Nanobody design against an Oceanobacillus HPr family protein

The surface covered by this nanobody (VHH) is a mostly helical patch, with a short stretch of loop, on an HPr family phosphocarrier protein from Oceanobacillus. All structures and binding outcomes here are computed predictions, not laboratory measurements.

Target sequence: MDKIGSYKIKLNDNMHMKEVLKLHQIASNCSSNIYLYREQMIADTKNLPKLLSFFLTTSADQTFSMIIDGENAEKDHKEITSFLERDTINVLYEADYHINEDESIVI

Starting nanobody: QLQLVESGGGLVQAGGSLRLSCTASGSADLMGWFRQGPGKEREFVAVIETATGNTYYVDSVKGRFTISRDNAKNTLYLQMNSLKSEDTAVYYCAAADEEDTSDYDYWGKGTRVTVSS

Folding the sequences together gives this model.
Amino acid sequence: MDKIGSYKIKLNDNMHMKEVLKLHQIASNCSSNIYLYREQMIADTKNLPKLLSFFLTTSADQTFSMIIDGENAEKDHKEITSFLERDTINVLYEADYHINEDESIVI
Amino acid sequence: QLQLVESGGGLVQAGGSLRLSCTASGSADLMGWFRQGPGKEREFVAVIETATGNTYYVDSVKGRFTISRDNAKNTLYLQMNSLKSEDTAVYYCAAADEEDTSDYDYWGKGTRVTVSS
């Protein structure tokens, strides 16, 4: 799959374990790969230990990117976007990218 | 409000074993163990989904630590084997209920584990 979506996110409050678990469940049912990126830290949302560690070290008012590599079914897309509407999350902007397989993109 | 009380911490020699307990005042959807070593940030250790029994571990403890739960006693356990000096930390019991609208997780006060060489 050669589509990249992204959301730039700012946390309004610390991310709770129940929210991290919900994100993990959504991501685990998706056909896309969803990654969180902040500074030099990357967390695969299908890897619950890394996801928990990512949010344990991410404070309120910090920003990070959510990178969605690939396509999702309409139901799964709606679950992702609905998750991003929670009070702890402020989506600053979103972008979609299409890439050639032999090139990298800068986000 | 859910209350969590940890016990079982102490001083142990490297290679030894220790079992931590956490007694909960009620049930939760997710229960687990986190730890904070000297001068380090709190890190994930292990978690269990109470309805399914699915368990998850940080890579550094896989094969050495086992999380389990006694449903009848609302007690969570962490069996720690083959302990190493890097396992020295305050261990916190934590719990979360997905349906809880408060947006708070529940944390115990912690129990100290010291692994000597």

Numbering runs sequentially along each chain, not by an antibody scheme. At the start, binder framework residues F34, F44 and Y56 cover target M17, L48, P49, L52 and L56, while the third binding loop (CDR3) meets target H16, M17, K18 and K22. Each round makes replacements in the best nanobody so far, called the template, and is judged against it.

Round 1. What does L30I/A51S/S102D do to the starting design? Result: It is predicted to weaken binding and is not kept. Binder I30 rests more fully on target M17 and L21 than leucine does, D102 gains a backbone hydrogen bond to target K18, and position 51 has no lasting contact either way. However, binder E98 loses its salt bridge to target K22, which may outweigh the gains.

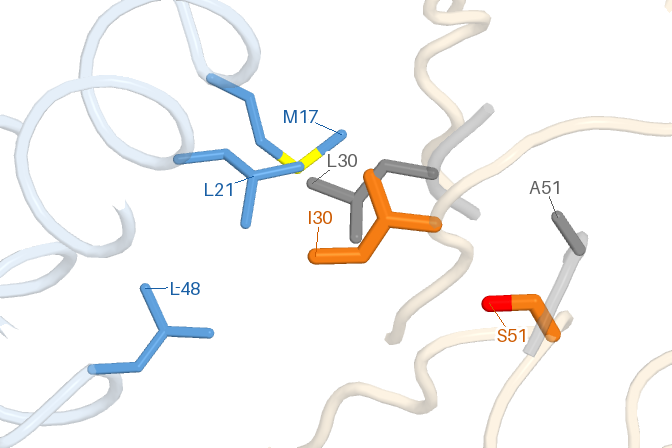
L30I and A51S are shown with target M17, L21 and L48, with old side chains gray, new ones orange and target residues blue. In every panel, a dashed line is a polar contact in that particular model; the discussion ignores those that don't recur across predictions.

Round 2. How does Y56L/A95M/D97E fare? Result: This set is predicted to impair binding severely, so the template stays. Beforehand, binder Y56 lies against target L48, while A95 and D97 only graze target M17 and K18, respectively. The variant cannot be placed reliably on the target, so there are no new contacts to explain the loss.

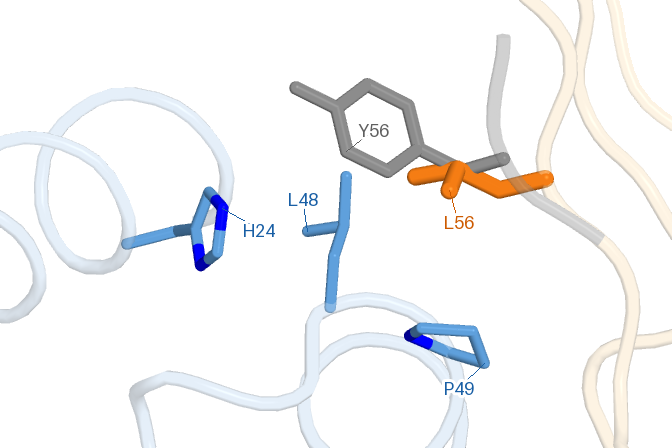
Y56L is shown with target H24, L48 and P49.

Round 3. What follows from A96G alone? Result: The replacement is predicted to weaken binding and is dropped. Alanine at this CDR3 position sits against target M17 and K18, whereas glycine only brushes M17. The salt bridge from binder E98 to target K22 also disappears. Removing the methyl group probably costs packing and may loosen the loop.

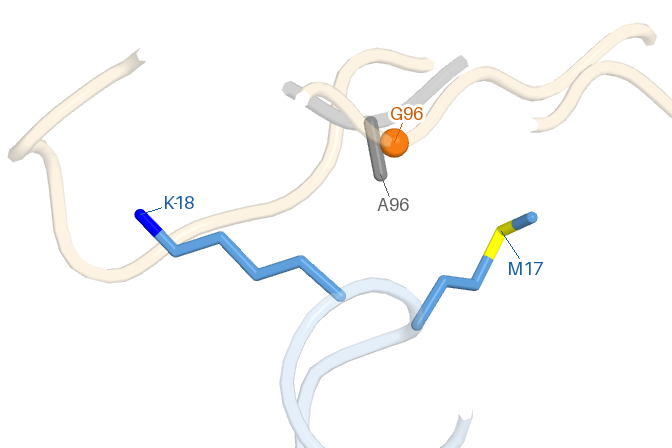
A96G is shown with target M17 and K18.

Round 4. What is the effect of D97S/S102D/Y104E? Result: The trio is predicted to strengthen binding and becomes the template. Binder S97 and D102 turn faint contacts with target K18 into backbone hydrogen bonds, E99 gains one as well, and E104 comes just within reach of target H16. Binder R42 and W107 also settle against target L56. In exchange, binder A96 loses its packing with M17, E98 its salt bridge to K22, and D100 its bond to K18. The loop seems to find a better arrangement around the lysine, though no single replacement can be credited.

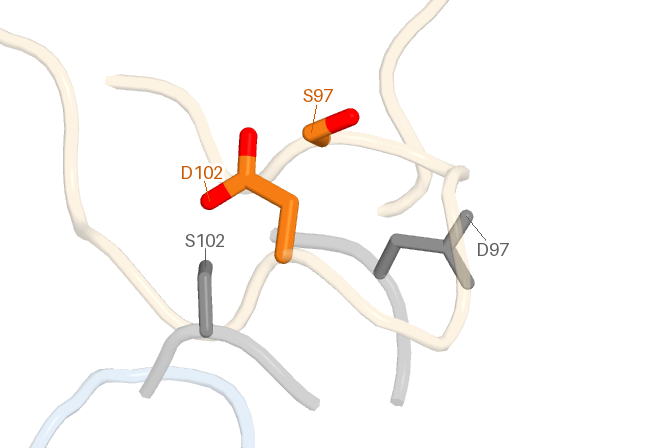
S102D and D97S are shown, with no target residue near enough to draw.

Round 5. How does D29Y/L30I/E98D compare with the template? Result: It is predicted to improve binding, and all three replacements carry forward. In the first binding loop, D29 hardly reaches target K18, but Y29 lies against both K18 and L21. Binder position 30 stays on target M17, and position 98 remains marginal. The tyrosine is a plausible contributor, since an aromatic ring suits both leucine and the hydrocarbon stem of lysine, but it is not tested alone.

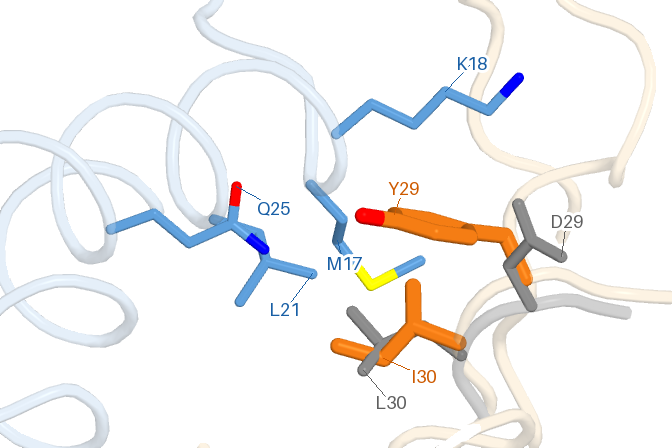
D29Y and L30I are shown with target M17, K18, L21 and Q25.

Round 6. What happens with E49M/S97Y/D102Q/D105S? Result: These replacements are predicted to weaken binding greatly and are discarded. In the template, binder E49 skims target L21, while S97 and D102 make backbone hydrogen bonds to target K18. Binder D105 rests on target H16 and M17 and hydrogen bonds to the M17 backbone. Changing so many anchors may be the cause, but the variant gives no dependable bound structure to inspect.

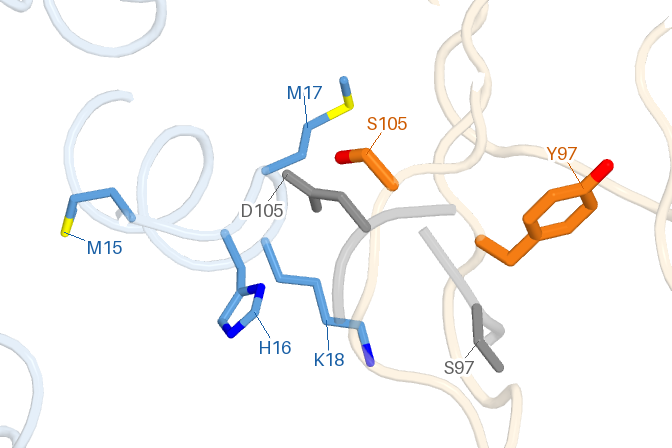
D105S and S97Y are shown with target M15, H16, M17 and K18.

Round 7. Where does Y56F/D103G/D105L lead? Result: It is predicted to impair binding sharply, leaving the template unchanged. The set removes the hydroxyl of binder Y56, which lies on target L48 and P49. It also replaces D103, with its backbone hydrogen bond to target H16, and D105, which bonds to the target M17 backbone. A leucine side chain cannot make that last bond, but without a trustworthy model of the complex the cause stays open.

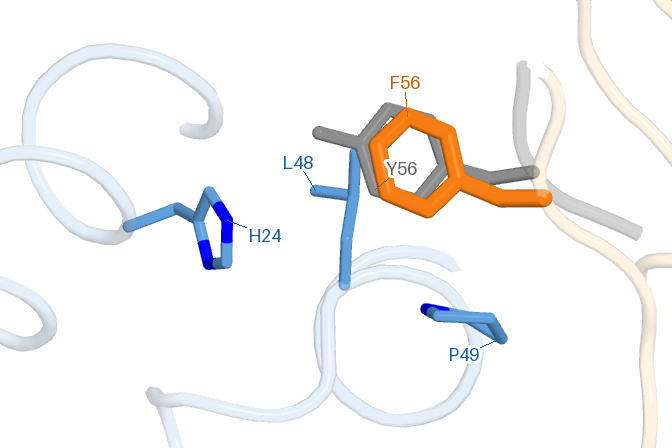
Y56F is shown with target H24, L48 and P49.

Round 8. What does T101D do? Result: Predicted binding is essentially unchanged, and the template keeps T101. Neither residue makes a lasting contact with the target, so the added negative charge apparently finds no partner.

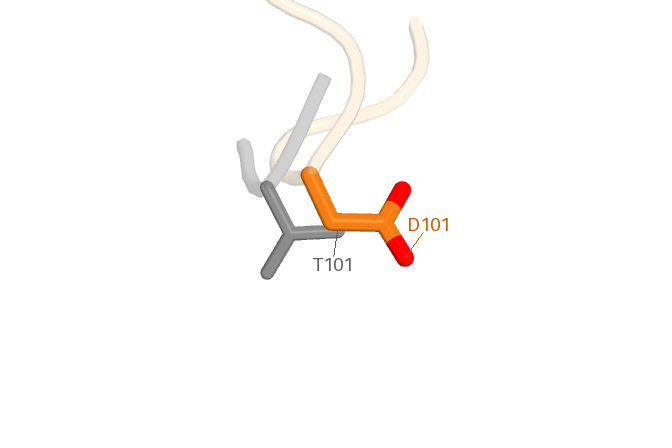
T101D is shown, with no target residue near enough to draw.

Round 9. How does the design respond to Y29R/S97R/D102M/D103N? Result: The combination is predicted to weaken binding greatly and is set aside. Binder R29 only grazes target Q25, giving up the tyrosine's hold on K18 and L21, and positions 97 and 102 lose their backbone bonds to K18. Binder N103 keeps the bond to target H16 and adds packing there, and A96 regains target M17, evidently without compensating. The new arginines may also be repelled by the positive charge of K18.

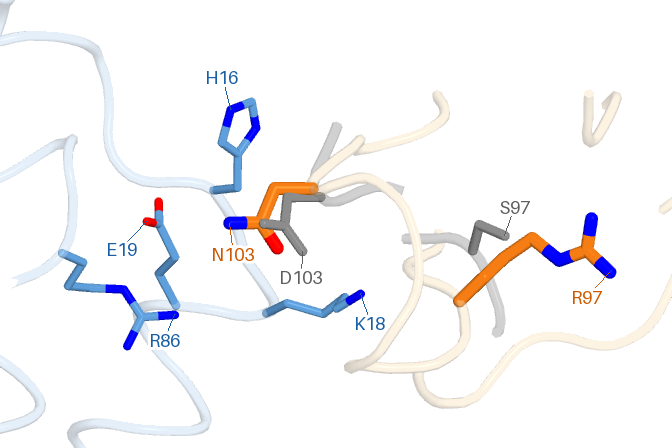
D103N and S97R are shown with target H16, K18, E19 and R86.

Round 10. What comes of S97Y by itself? Result: It is predicted to impair binding severely, so serine stays. The tyrosine scarcely meets target K18, and the backbone bonds to that lysine from binder positions 97, 99 and 102 all vanish, along with its packing against A96. A bulky side chain here probably distorts the loop, which could also contribute to the losses in rounds 6 and 9.

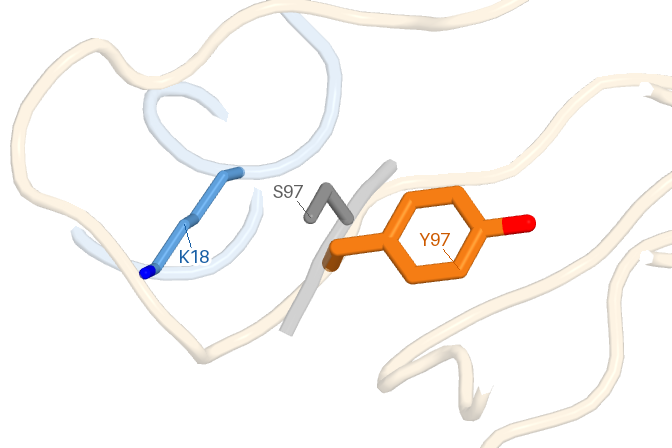
S97Y is shown with target K18.

Round 11. What is the outcome of E49R/S97L/D100Y/D103E? Result: The set is predicted to weaken binding drastically and is not adopted. Binder E49 and D100 have only glancing contacts in the template, whereas S97 and D103 make backbone bonds to target K18 and H16, respectively. No reliable binding arrangement emerges for the variant. Bulk at position 97 is again a suspect, though the other replacements may share the blame.

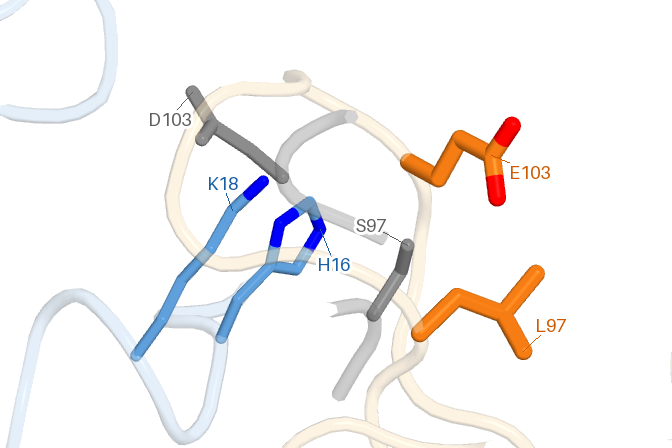
D103E and S97L are shown with target H16 and K18.

Round 12. How does E49I fare on its own? Result: It is predicted to strengthen binding and joins the template. Glutamate at this site, by the second binding loop, only skims target L21, while isoleucine fits against it. Trading a charge for a nonpolar side chain beside leucine probably improves burial. Methionine is also nonpolar, but in round 6 any benefit could be masked by S97Y.

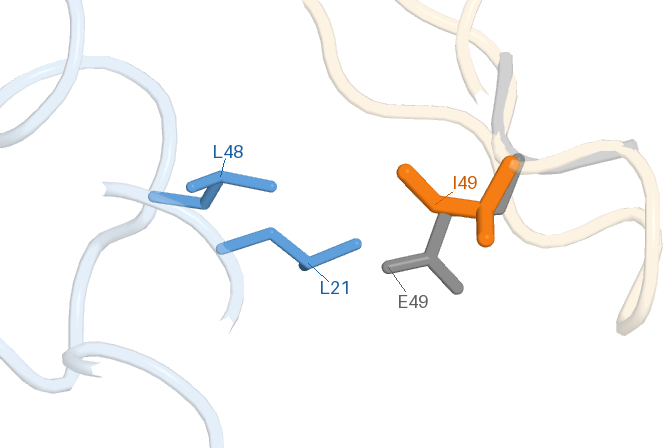
E49I is shown with target L21 and L48.

Round 13. What does T50V/N54D/E99D/D103L bring? Result: Together these are predicted to improve binding, giving a new template. Binder D103 by now only brushes target H16 and K18, and L103 lies against K18, perhaps along its nonpolar stem. D99 preserves the backbone bond to that lysine, and binder positions 50 and 54 have no steady contact before or after. Leucine makes the visible gain, but its share is not isolated.

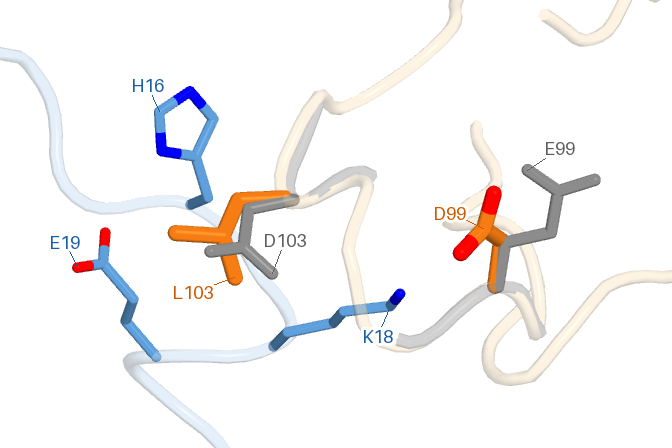
D103L and E99D are shown with target H16, K18 and E19.

Round 14. What is the effect of D100E? Result: It is predicted to leave binding about the same, and D100 remains. Both acidic side chains have only a fleeting contact with target K18, so the extra length seems to matter little.

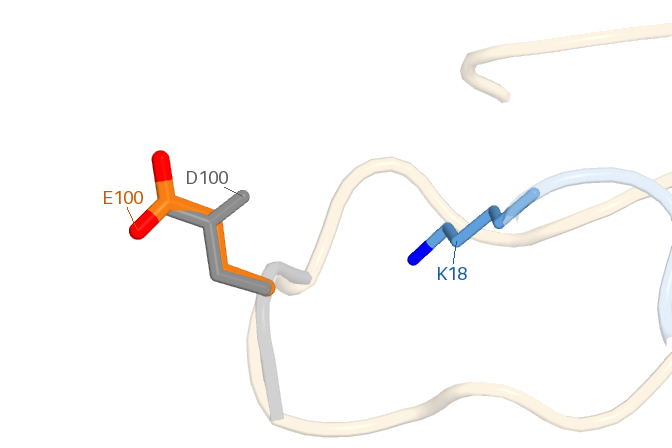
D100E is shown with target K18.

Round 15. How does Y56I compare? Result: This replacement is predicted to weaken binding greatly and is rejected. Isoleucine meets target L48 and P49, as tyrosine does, but binder V47 loses its packing with target L52. The contacts hardly explain so large a loss. The broad ring may help seat the framework in a way that a branched side chain cannot.

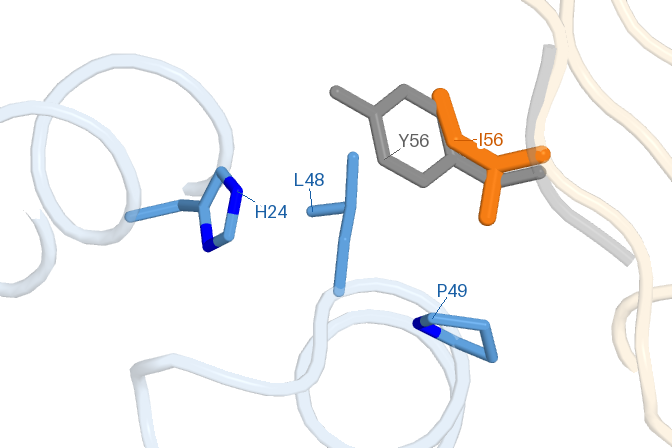
Y56I is shown with target H24, L48 and P49.

Round 16. What follows from V47W/D100Q/L103V? Result: The trio is predicted to impair binding, so the template stands. Binder W47 extends the valine's contact with target L52 to M17, L21 and L48, and position 100 stays marginal. Yet binder R42 loses target L56, binder Y56 loses target P49, and V103 gives up K18 for a faint touch on H16. Tryptophan may crowd its neighbors away, or the shorter residue at 103 may be responsible.

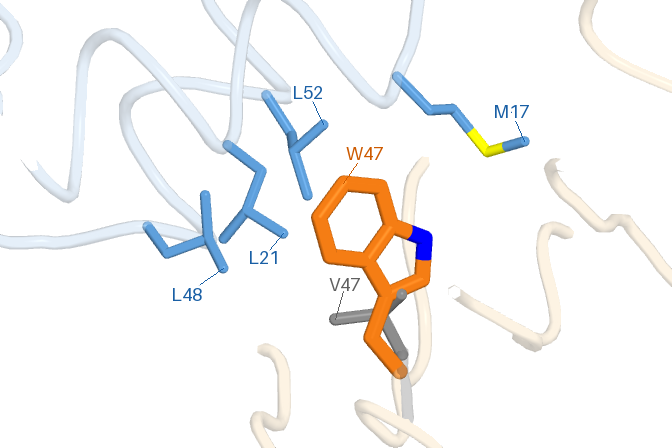
V47W is shown with target M17, L21, L48 and L52.

Round 17. What happens with I30F/D102W/L103D? Result: These are predicted to weaken binding severely and are not retained. Binder F30 keeps target M17 and L21 but trades K18 for L52. W102 rests on target E19 instead of bonding to K18, and D103 leaves K18 and merely grazes H16. Each replacement gives up a contact with the same lysine, a likely reason for the loss.

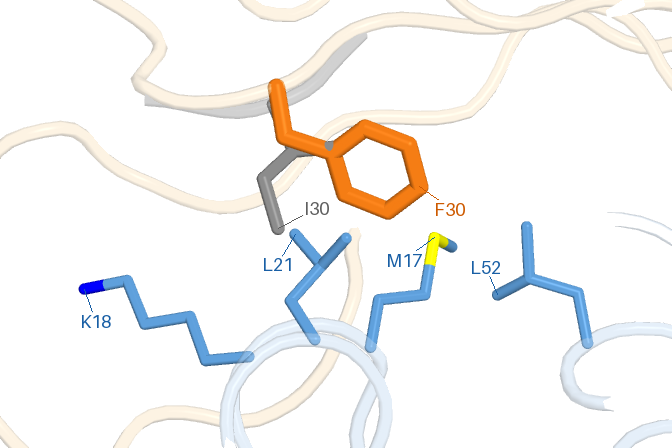
I30F is shown with target M17, K18, L21 and L52.

Round 18. How does I30L/D99E/D102S/L103D fare? Result: It is predicted to impair binding, and the template is kept. Binder L30 holds target M17 but loses K18 and L21. E99 drops the backbone bond to K18, although S102 maintains its own. D103 gives up packing with K18 and sits near target E19, where the like charges probably repel. Since E99 makes its bond in earlier templates, that loss seems to depend on its surroundings.

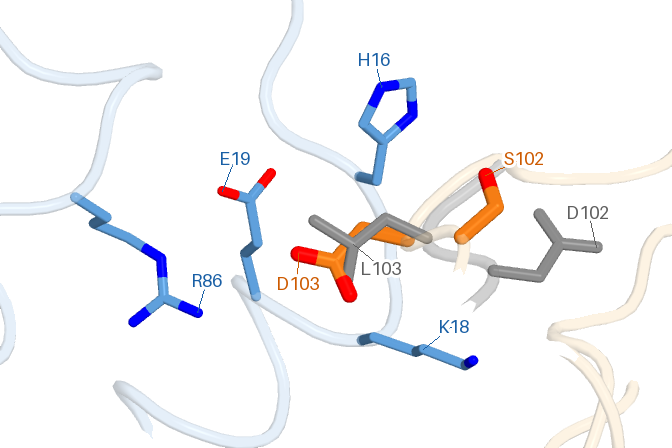
L103D and D102S are shown with target H16, K18, E19 and R86.

The best design overall is the template from round 13, carrying D29Y/L30I/E49I/T50V/N54D/D97S/E98D/E99D/S102D/D103L/Y104E. It is predicted to bind far more strongly than the starting nanobody, and its interface is modelled with confidence.

Final nanobody: QLQLVESGGGLVQAGGSLRLSCTASGSAYIMGWFRQGPGKEREFVAVIIVATGDTYYVDSVKGRFTISRDNAKNTLYLQMNSLKSEDTAVYYCAAASDDDTDLEDYWGKGTRVTVSS

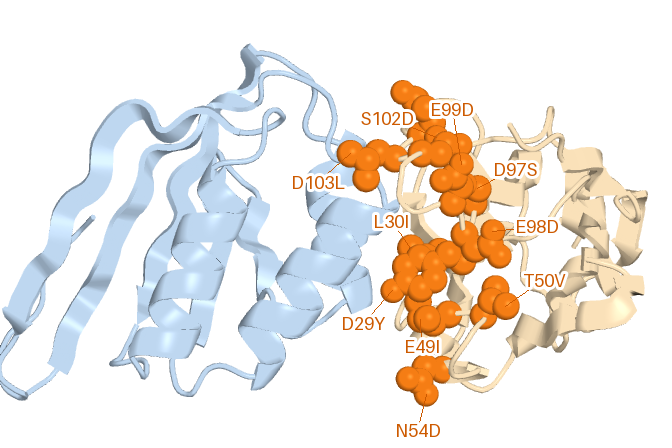
The whole final complex is shown with the target pale blue, the binder pale orange and side chains that differ from the start as orange spheres.

The predictions favor a binder that surrounds target K18, with backbone hydrogen bonds from S97, D99 and D102 and nonpolar packing from Y29, I30, A96 and L103. Single replacements support a small residue such as serine at binder position 97 and alanine over glycine at 96. Binder D105 holds target H16 and M17, and appears worth keeping as a hydrogen bond acceptor, although it is only ever changed alongside other residues.

Over the target's nonpolar patch of M17, L21, L48, P49, L52 and L56, the predictions favor an aromatic tyrosine at binder position 56, isoleucine at 49 and, less certainly, moderately sized aliphatic residues at 30 and 47. Binder F34, R42, F44 and A94 complete this surface but are never varied. The choices to avoid are bulk at 97 and loss of the ring at 56, and, on evidence from combined replacements, large aromatics at 30, 47 or 102 and a return to aspartate at 103 near target E19.